# Mutations in a nanobody against a Bacillaceae sterol carrier protein

Target, a sterol carrier protein from Bacillaceae: MSIHEKLTRLVEAMNSNPTHLSSLNAFYGFEIKDQEENYSVKFEQNRVELLEELIENTDCTLRLKGKHLEELIDGTLNATSAFMMGKIKVDGDLTLALKLQNILKEYRQ

Starting nanobody (VHH), numbered sequentially: DVQLVESGGGLVQPGGSLRLSCAASESIAGIYNLAWYRQGPGEQRELVAVILKSGLTLYADSVKGRFTISRDNAKNMVYLLMSNLRPEDTAVYYCNRGDRGPWGQGTQVTVSS

The two are predicted to dock like this:
């Protein structure tokens, strides 16, 4: 499953049941280093929007390999450990990266 | 862009202490992540400690309990207090805001008997 497909499914799940978004208002960027792909995910007013580009005004941008993003979404990679080990580089508010991890837990099987 | 300048390194014996300083060219009050990195001889640069705008701190396992990161927003300073230093802490230490270039020249810490 491609990164685009994983993000699309995730965003659809969040919008189908936004109960666990906890009033998050933040713009995330994802720079996929080994695939030269960029995404933005906007949380606002209890809705989520996926964009296939890196917007200029992100609150938190994660720079990582595609496999590490998959592992983060699937819950097999801990965001704090990944950050300290350098698997994930974060520009902006690291607290938002940690908050994203907690939200992702609610949308896993 | 905020320029970050490291200082306070030196030669110290094992078990000793040093305080590194990082002076910012602009206000750091709005900067979310401030961190110390280090690079030993022939090694990759590694994250040592990070302090968030909220005051939350994170440390590499190799330095937990020995190093303390702090920030003084009023003085635009980031500090790394290093205690109980070991030879393996020998490295050039860098201050940065998220593993982004450009990197400063760093400050050398050498732990040797």
């Amino acid at each position: 499953m491609s990164i685009h497909e994983k993000l699309t499914r995730l965003v659809e799940a969040m919008n189908s049941n936004p109960t666990h978004l906890s009033s998050l208002n933040a713009f995330y960027g994802f720079e996929i280093k080994d695939q030269e792909e960029n995404y933005s995910v906007k949380f606002e007013q209890n809705r989520v929007e996926l964009l296939e580009e890196l917007i200029e005004n992100t609150d938190c941008t994660l720079r990582l390999k595609g496999k590490h993003l998959e592992e983060l979404i699937d819950g097999t990679l801990n965001a704090t450990s990944a950050f300290m080990m350098g698997k994930i580089k974060v520009d902006g508010d690291l607290t938002l990266a940690l908050k994203l991890q907690n939200i992702l837990k609610e949308y896993r099987q | 862009d905020v320029q970050l300048v490291e200082s306070g390194g030196g030669l110290v014996q094992p078990g000793g202490s040093l305080r590194l300083s990082c002076a910012a060219s602009e206000s750091i009050a709005g900067i979310y992540n401030l961190a110390w990195y280090r690079q030993g001889p022939g090694e990759q640069r590694e994250l040592v400690a990070v302090i968030l705008k909220s005051g939350l701190t994170l440390y590499a396992d190799s330095v937990k309990g020995r190093f303390t990161i702090s920030r003084d927003n009023a003085k635009n300073m980031v500090y790394l207090l290093m205690s109980n230093l070991r030879p393996e802490d020998t490295a050039v230490y860098y201050c940065n805001r998220g593993d982004r270039g450009p990197w400063g020249q760093g400050t050398q810490v050498t732990v040797s008997s």

All structures, and the effect of each sequence change, were inferred from computer predictions rather than measured.

## Val50→Ile

The predicted interface for Val50→Ile was likely as good as that of the starting sequence, which remained the working design. Val50, in the binder's CDR2, rested against the target's Phe83, and isoleucine did the same. Both are branched and nonpolar, and the extra carbon found no new partner.

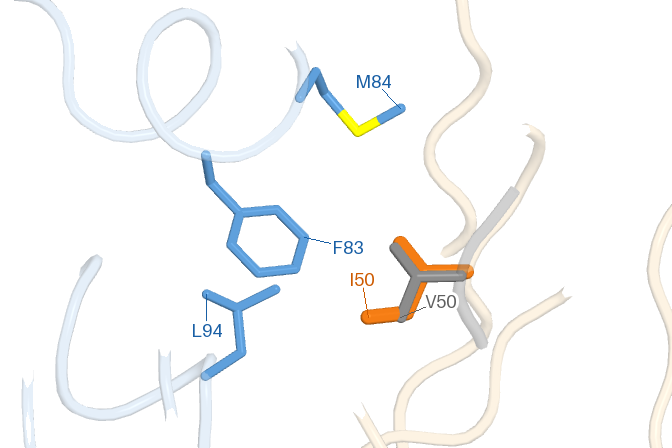
Val50→Ile beside target Phe83, Met84 and Leu94, with the old side chain in gray, the new one in orange and target residues in blue. Only one of the repeated predictions is pictured each time, with dashes for its possible hydrogen bonds; a bond that most other predictions lack is treated as absent in the text.

## Arg100→His

Let's talk about Arg100→His, in CDR3. It left predicted binding about the same and was not kept. Arginine only grazed the target's Asp91, whereas histidine formed a hydrogen bond to it. An exposed hydrogen bond competes with water, which may be why this one brought no gain.

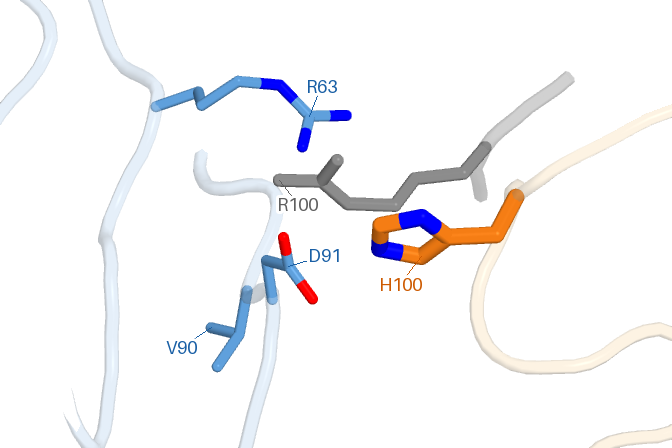
Arg100→His with target Arg63, Val90 and Asp91.

## Asp99→Gln

With Asp99→Gln, predicted binding deteriorated relative to the working design. Asp99, in CDR3, had formed a salt bridge with the target's Lys89. Glutamine is longer and uncharged, so it could not reproduce that pairing. The mutant had no reliable pose, however, and the cause of the decline stayed uncertain.

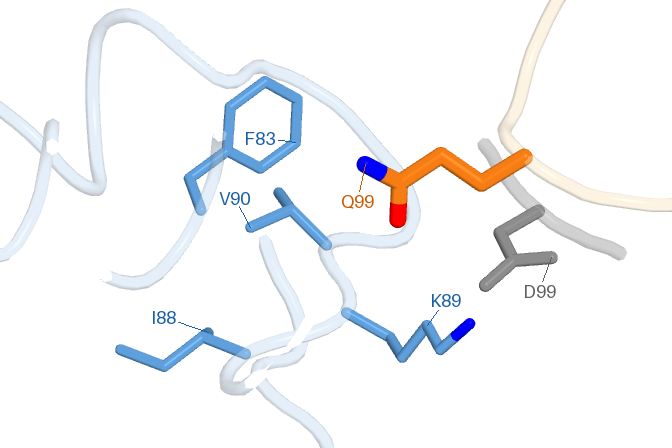
Asp99→Gln with target Phe83, Ile88, Lys89 and Val90.

## Asp99→Thr

For Asp99→Thr, the modelled interface was probably on a par with the working design, which stayed in place. Threonine gave up the salt bridge but lay against the target's Lys89 and hydrogen-bonded to its Arg63. The binder's Arg100 also came to touch that arginine. A negative charge at position 99 thus seemed dispensable when other contacts could compensate.

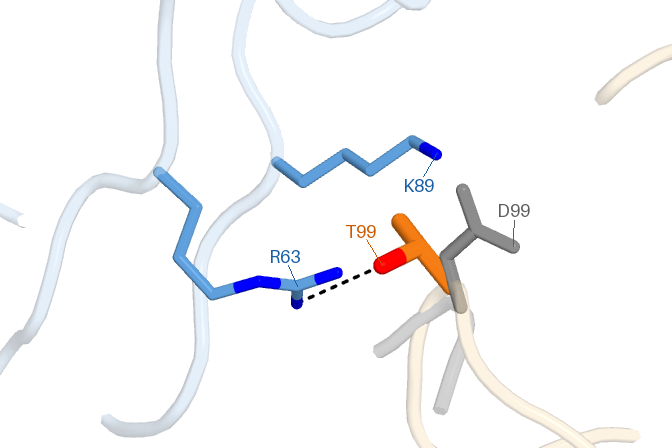
Asp99→Thr with target Arg63 and Lys89.

## Tyr32→His/Asp99→Glu

Consider Tyr32→His/Asp99→Glu. The pair improved predicted binding, and this mutant became the working design. Tyr32, in CDR1, had lain across the target's loop residues Gly92 and Asp93. Histidine kept the contact with Asp93 and added a hydrogen bond to it, a natural role for a ring with a donor nitrogen. Glu99 leaned on the target's Lys89 in place of the earlier salt bridge. The new hydrogen bond may have helped, but the two mutations could not be credited separately.

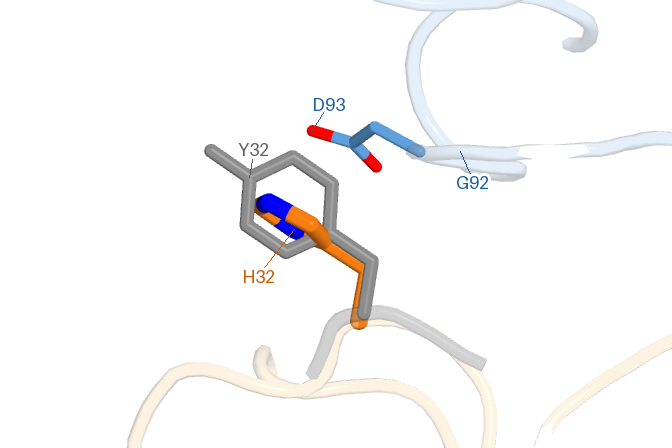
Tyr32→His with target Gly92 and Asp93.

## Leu58→Ile/Glu99→Ile

Under Leu58→Ile/Glu99→Ile, predicted binding fell far below the working design, and no dependable pose emerged. Leu58, in CDR2, had covered the target's helix residues Thr80 and Met84, while Glu99 had touched its Lys89. Isoleucine branches closer to the backbone than leucine and may have fitted the helix poorly. It also removed the acid beside the lysine, so either mutation could have contributed.

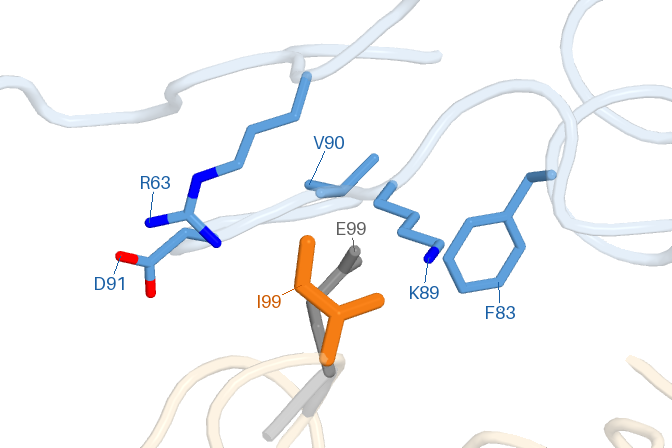
Glu99→Ile with target Arg63, Phe83, Lys89, Val90 and Asp91.

## Asn33→Ser

The predicted interface for Asn33→Ser was much poorer than that of the working design. Asn33, in CDR1, had hydrogen-bonded to the backbone of the target's Gly92 and Leu94 and had also nestled against Leu94. The serine mutant could not be placed with confidence. Serine was probably too short to span those contacts, and as a lone mutation it marked position 33 as sensitive.

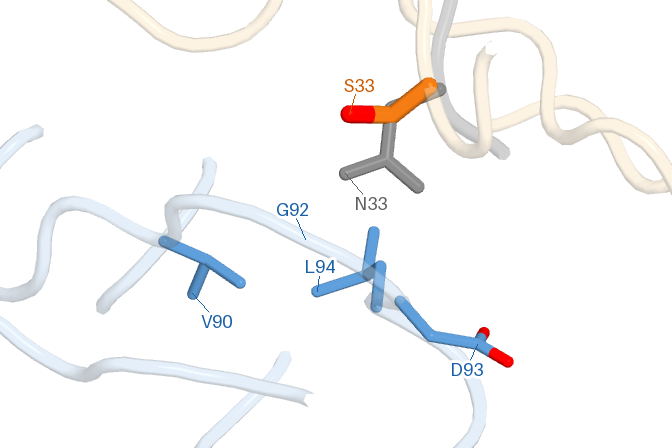
Asn33→Ser with target Val90, Gly92, Asp93 and Leu94.

## Asn33→Tyr

Now take Asn33→Tyr. It was predicted to help binding and was carried into the working design. Tyrosine gave up asparagine's hydrogen bonds but packed against both Phe83 and Leu94 of the target and bonded to the backbone of its Val90. Elsewhere, the binder's His32 gained contact with target Gly92, and Val50 with target Met84. The ring probably covered more nonpolar surface while its hydroxyl still supplied a polar anchor.

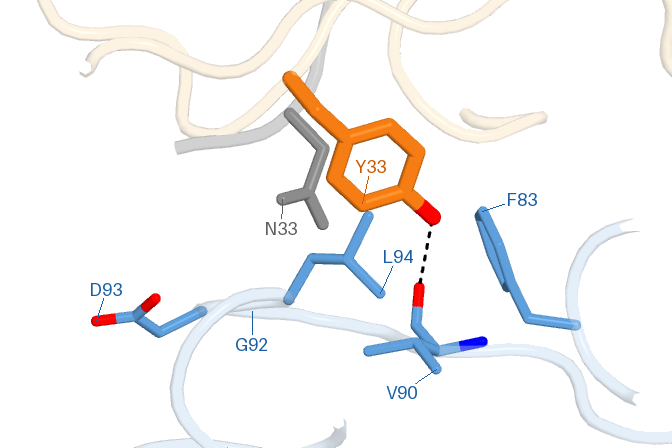
Asn33→Tyr with target Phe83, Val90, Gly92, Asp93 and Leu94.

## His32→Lys/Tyr33→Gln

With His32→Lys/Tyr33→Gln, modelled binding weakened against the working design. Lysine made a salt bridge to the target's Asp93 but lost histidine's contact with Gly92. Glutamine behaved like the original asparagine, bonding to the backbone of target Gly92 and Leu94 and touching Leu94, but it did not reach Phe83. The added charge pair apparently could not make up for the lost packing, although neither mutation was isolated.

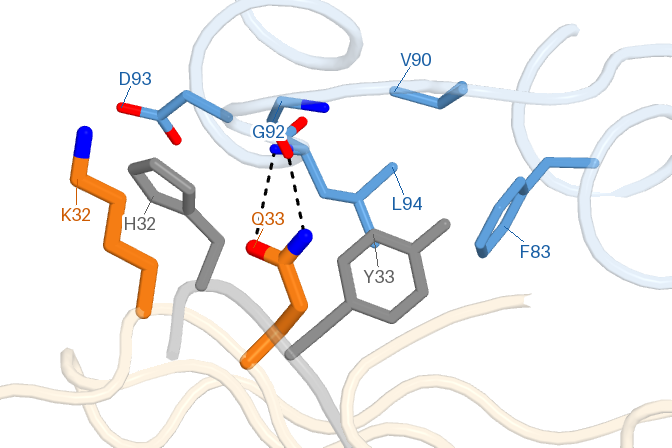
Tyr33→Gln and His32→Lys with target Phe83, Val90, Gly92, Asp93 and Leu94.

## His32→Gln/Val50→Glu

For His32→Gln/Val50→Glu, the computed interface was far inferior to the working design, with no trustworthy pose. His32 had rested on the target's Gly92 and Asp93, and Val50 on its Phe83 and Met84. Burying a carboxylate against those nonpolar side chains would be costly, making Glu50 the likelier problem. The loss of the histidine ring may also have mattered.

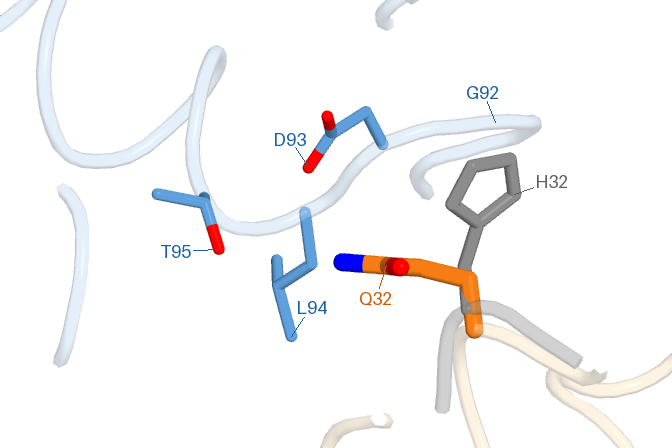
His32→Gln, laid onto the earlier design's pose, with target Gly92, Asp93, Leu94 and Thr95.

## Tyr33→Phe/Gly98→Asn

Let's turn to Tyr33→Phe/Gly98→Asn. It hurt predicted binding severely and left the pose unresolved. Phenylalanine retained a ring but lacked the hydroxyl suited to bonding with the backbone of the target's Val90. Gly98, in CDR3, had only brushed that same valine, and asparagine introduced a side chain where there had been none. A missing hydrogen bond, crowding or both could have been responsible.

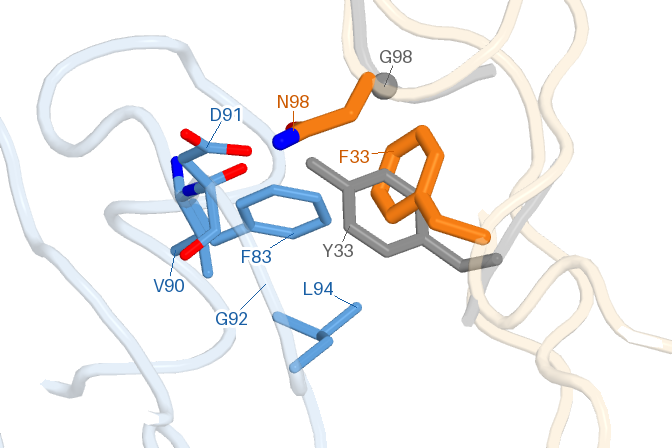
Tyr33→Phe and Gly98→Asn, laid onto the earlier design's pose, with target Phe83, Val90, Asp91, Gly92 and Leu94.

## Val50→Met/Leu52→Ser

After Val50→Met/Leu52→Ser, predicted binding dropped sharply from that of the working design. Methionine kept contact with the target's Phe83 but exchanged Met84 for Leu94. Leu52, in CDR2, had covered the target's Leu94 and Thr95, whereas serine made no lasting contact. The binder's Tyr33 also lost its hold on Leu94. Together the mutations seemed to loosen the nonpolar cluster around that target leucine.

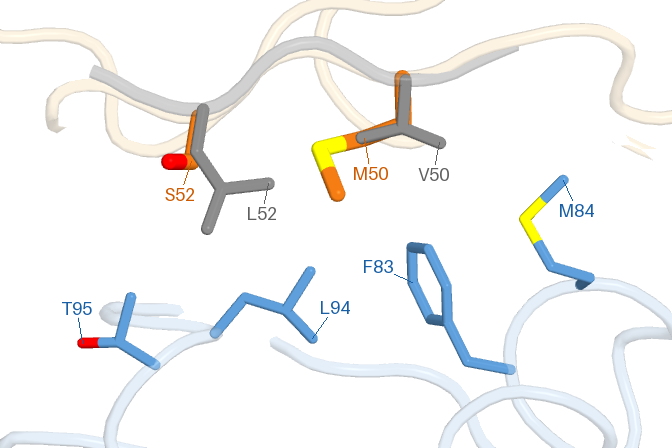
Val50→Met and Leu52→Ser with target Phe83, Met84, Leu94 and Thr95.

## Glu99→Ala/Arg100→Phe

The predicted interface for Glu99→Ala/Arg100→Phe was likely equal to that of the working design, and the pair was not kept. In the working design as it then stood, Glu99 and Arg100 formed salt bridges with the target's Lys89 and Asp91, respectively. Both bridges vanished, but alanine still touched Lys89, and phenylalanine spread over the target's Arg63, Lys89, Val90 and Asp91. Broad packing apparently could stand in for charge pairing along this strand.

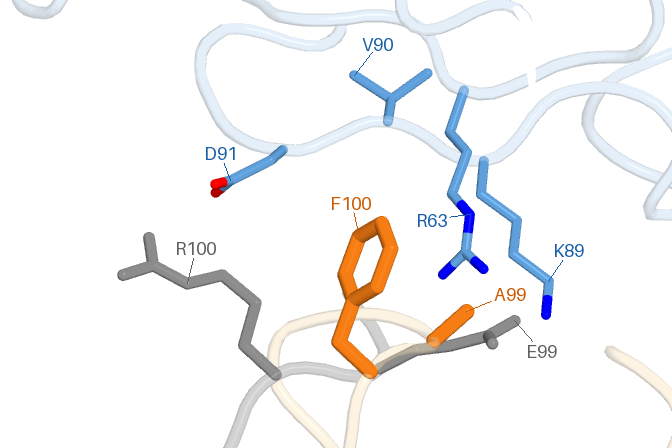
Arg100→Phe and Glu99→Ala, with the old binder laid onto the new pose, beside target Arg63, Lys89, Val90 and Asp91.

## Gly98→Tyr

Consider Gly98→Tyr. It reduced predicted binding and was set aside. Where glycine had hardly met the target's Val90, tyrosine bonded to that residue's backbone and packed against Phe83. The binder's Tyr33 lost Phe83 and picked up backbone hydrogen bonds to target Gly92 and Leu94, while His32 lost its packing on Gly92 and Asp93. The new ring seemed to compete for a site that was already filled, disturbing CDR1.

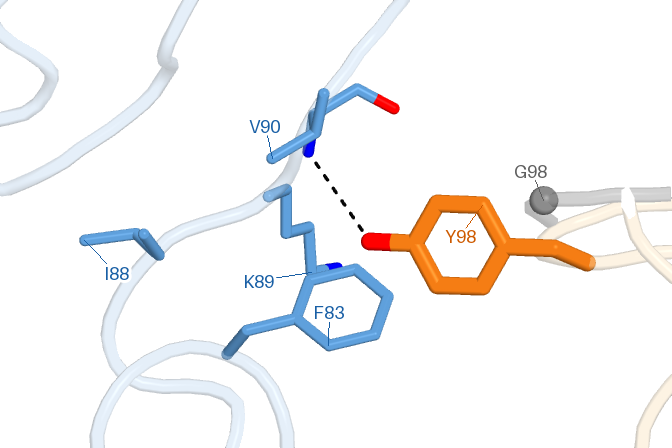
Gly98→Tyr with target Phe83, Ile88, Lys89 and Val90.

## His32→Arg/Tyr59→Ile

With His32→Arg/Tyr59→Ile, expected binding declined relative to the working design. Arginine preserved the packing on the target's Gly92 and Asp93 and added a salt bridge to Asp93. At binder position 59, in CDR2, both tyrosine and isoleucine merely skimmed the target's Met84. These contacts did not explain the decline.

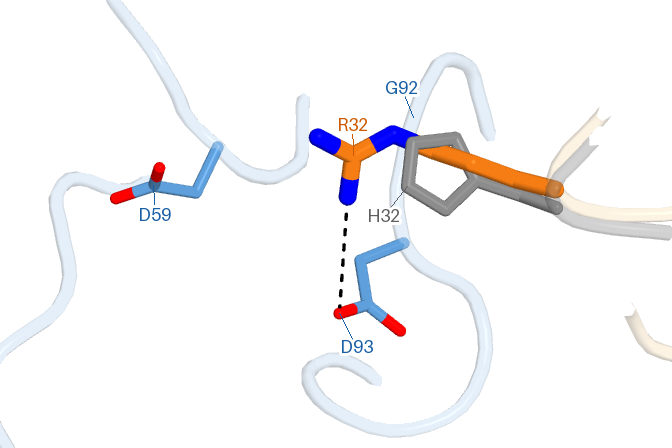
His32→Arg with target Asp59, Gly92 and Asp93.

## Val50→Pro

For Val50→Pro, the modelled interface was much worse than that of the working design. Proline touched the target's Phe83 and Met84 just as valine had, so the contacts gave no explanation. Proline lacks a backbone NH and restricts the chain's shape, and it may have strained the strand leading into the CDR2 loop.

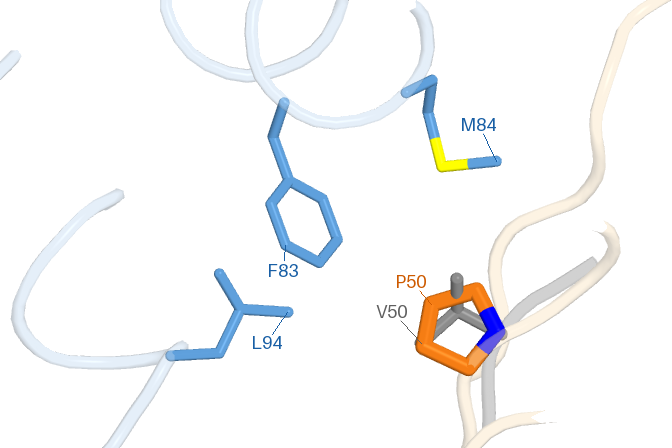
Val50→Pro with target Phe83, Met84 and Leu94.

## Tyr33→Thr/Leu58→His

Now take Tyr33→Thr/Leu58→His. It damaged predicted binding heavily, and no credible pose was found. Threonine was probably too small to replace tyrosine against the target's Phe83, Leu94 and Val90, echoing the serine result. Histidine put a polar ring where leucine had covered the target's Thr80 and Met84. How much each mutation cost remained unknown.

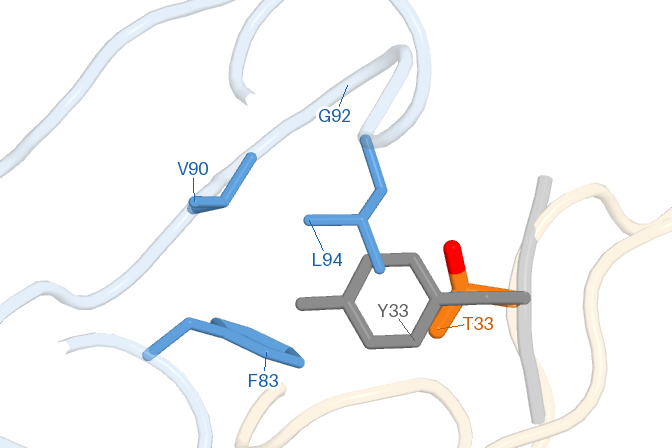
Tyr33→Thr, laid onto the earlier design's pose, with target Phe83, Val90, Gly92 and Leu94.

## His32→Lys/Arg100→Ser

Under His32→Lys/Arg100→Ser, predicted binding sank well below the working design. Lysine again paired with the target's Asp93 while losing Gly92. Serine scarcely reached the target's Asp91, with which arginine had formed a salt bridge. Unlike phenylalanine earlier, it offered no broad packing in exchange. Thinning the contacts at both sites may have accounted for the large loss.

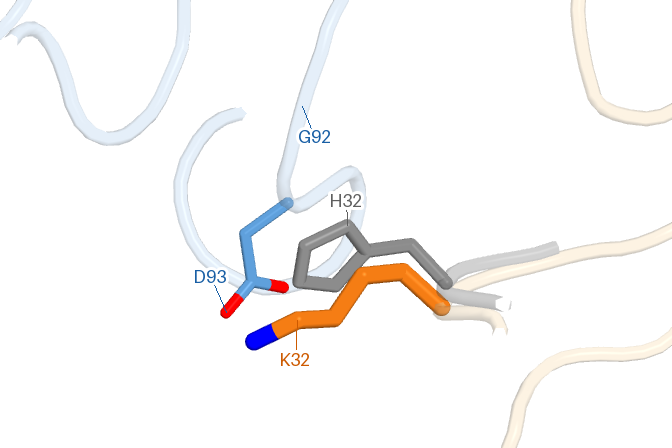
His32→Lys with target Gly92 and Asp93.

## Tyr33→Trp/Gly101→Glu

The predicted interface for Tyr33→Trp/Gly101→Glu was likely better than that of the working design, and both mutations were kept. Tryptophan maintained the packing on the target's Phe83 and Leu94, while the backbone hydrogen bond moved from target Val90 to Gly92. Like tyrosine, it combined an aromatic face with a hydrogen-bond donor. Position 101, in CDR3, had no persistent target contact as either glycine or glutamate. Tryptophan was therefore the more plausible source of the gain, though an indirect effect of Glu101 could not be excluded.

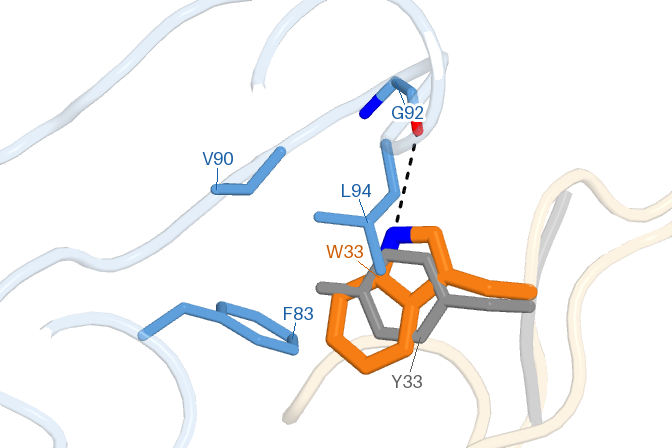
Tyr33→Trp with target Phe83, Val90, Gly92 and Leu94.

## The resulting design

The best design overall carried Tyr32→His/Asn33→Trp/Asp99→Glu/Gly101→Glu. It was predicted to bind far better than the starting nanobody, with moderate confidence in its modelled interface.

Final sequence: DVQLVESGGGLVQPGGSLRLSCAASESIAGIHWLAWYRQGPGEQRELVAVILKSGLTLYADSVKGRFTISRDNAKNMVYLLMSNLRPEDTAVYYCNRGEREPWGQGTQVTVSS

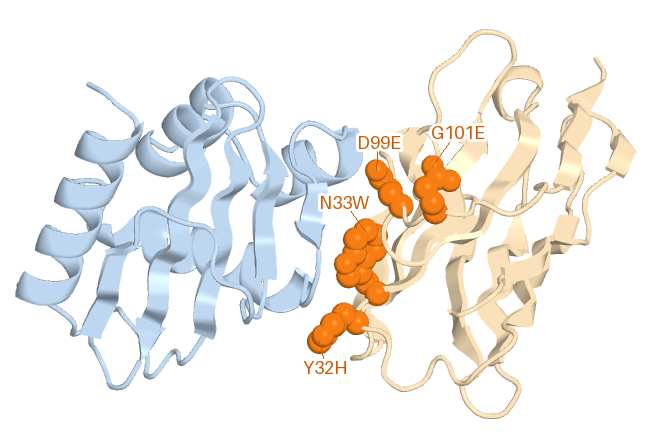
The whole final complex, with the target in pale blue, the binder in pale orange and the side chains that differ from the start as orange spheres.

## What the target wanted from a binder

The predictions favored nonpolar coverage of the target's helical residues Phe83, Met84 and Leu94. Binder position 33 did best with a large aromatic side chain that could also hydrogen-bond to the target's backbone, as tyrosine and tryptophan did. Around it, the framework residue Leu47 and Val50 covered target Phe83 and Met84, Leu52 covered Leu94 and Thr95, and Leu58 covered Thr80, Phe83 and Met84. Position 50 also accepted isoleucine.

Along the target's strand and loop, the predictions favored binder His32 against Gly92 and Asp93, with Glu99 and Arg100 facing Lys89 and Asp91. Those CDR3 charges seemed replaceable when other contacts compensated.

The clearest choices to avoid, each tested alone, were serine at binder position 33, proline at 50, tyrosine at 98 and glutamine at 99. Paired mutations also cautioned, less directly, against polar residues at 50, 52 or 58 and against lysine or arginine at 32, even when these formed a salt bridge with the target's Asp93.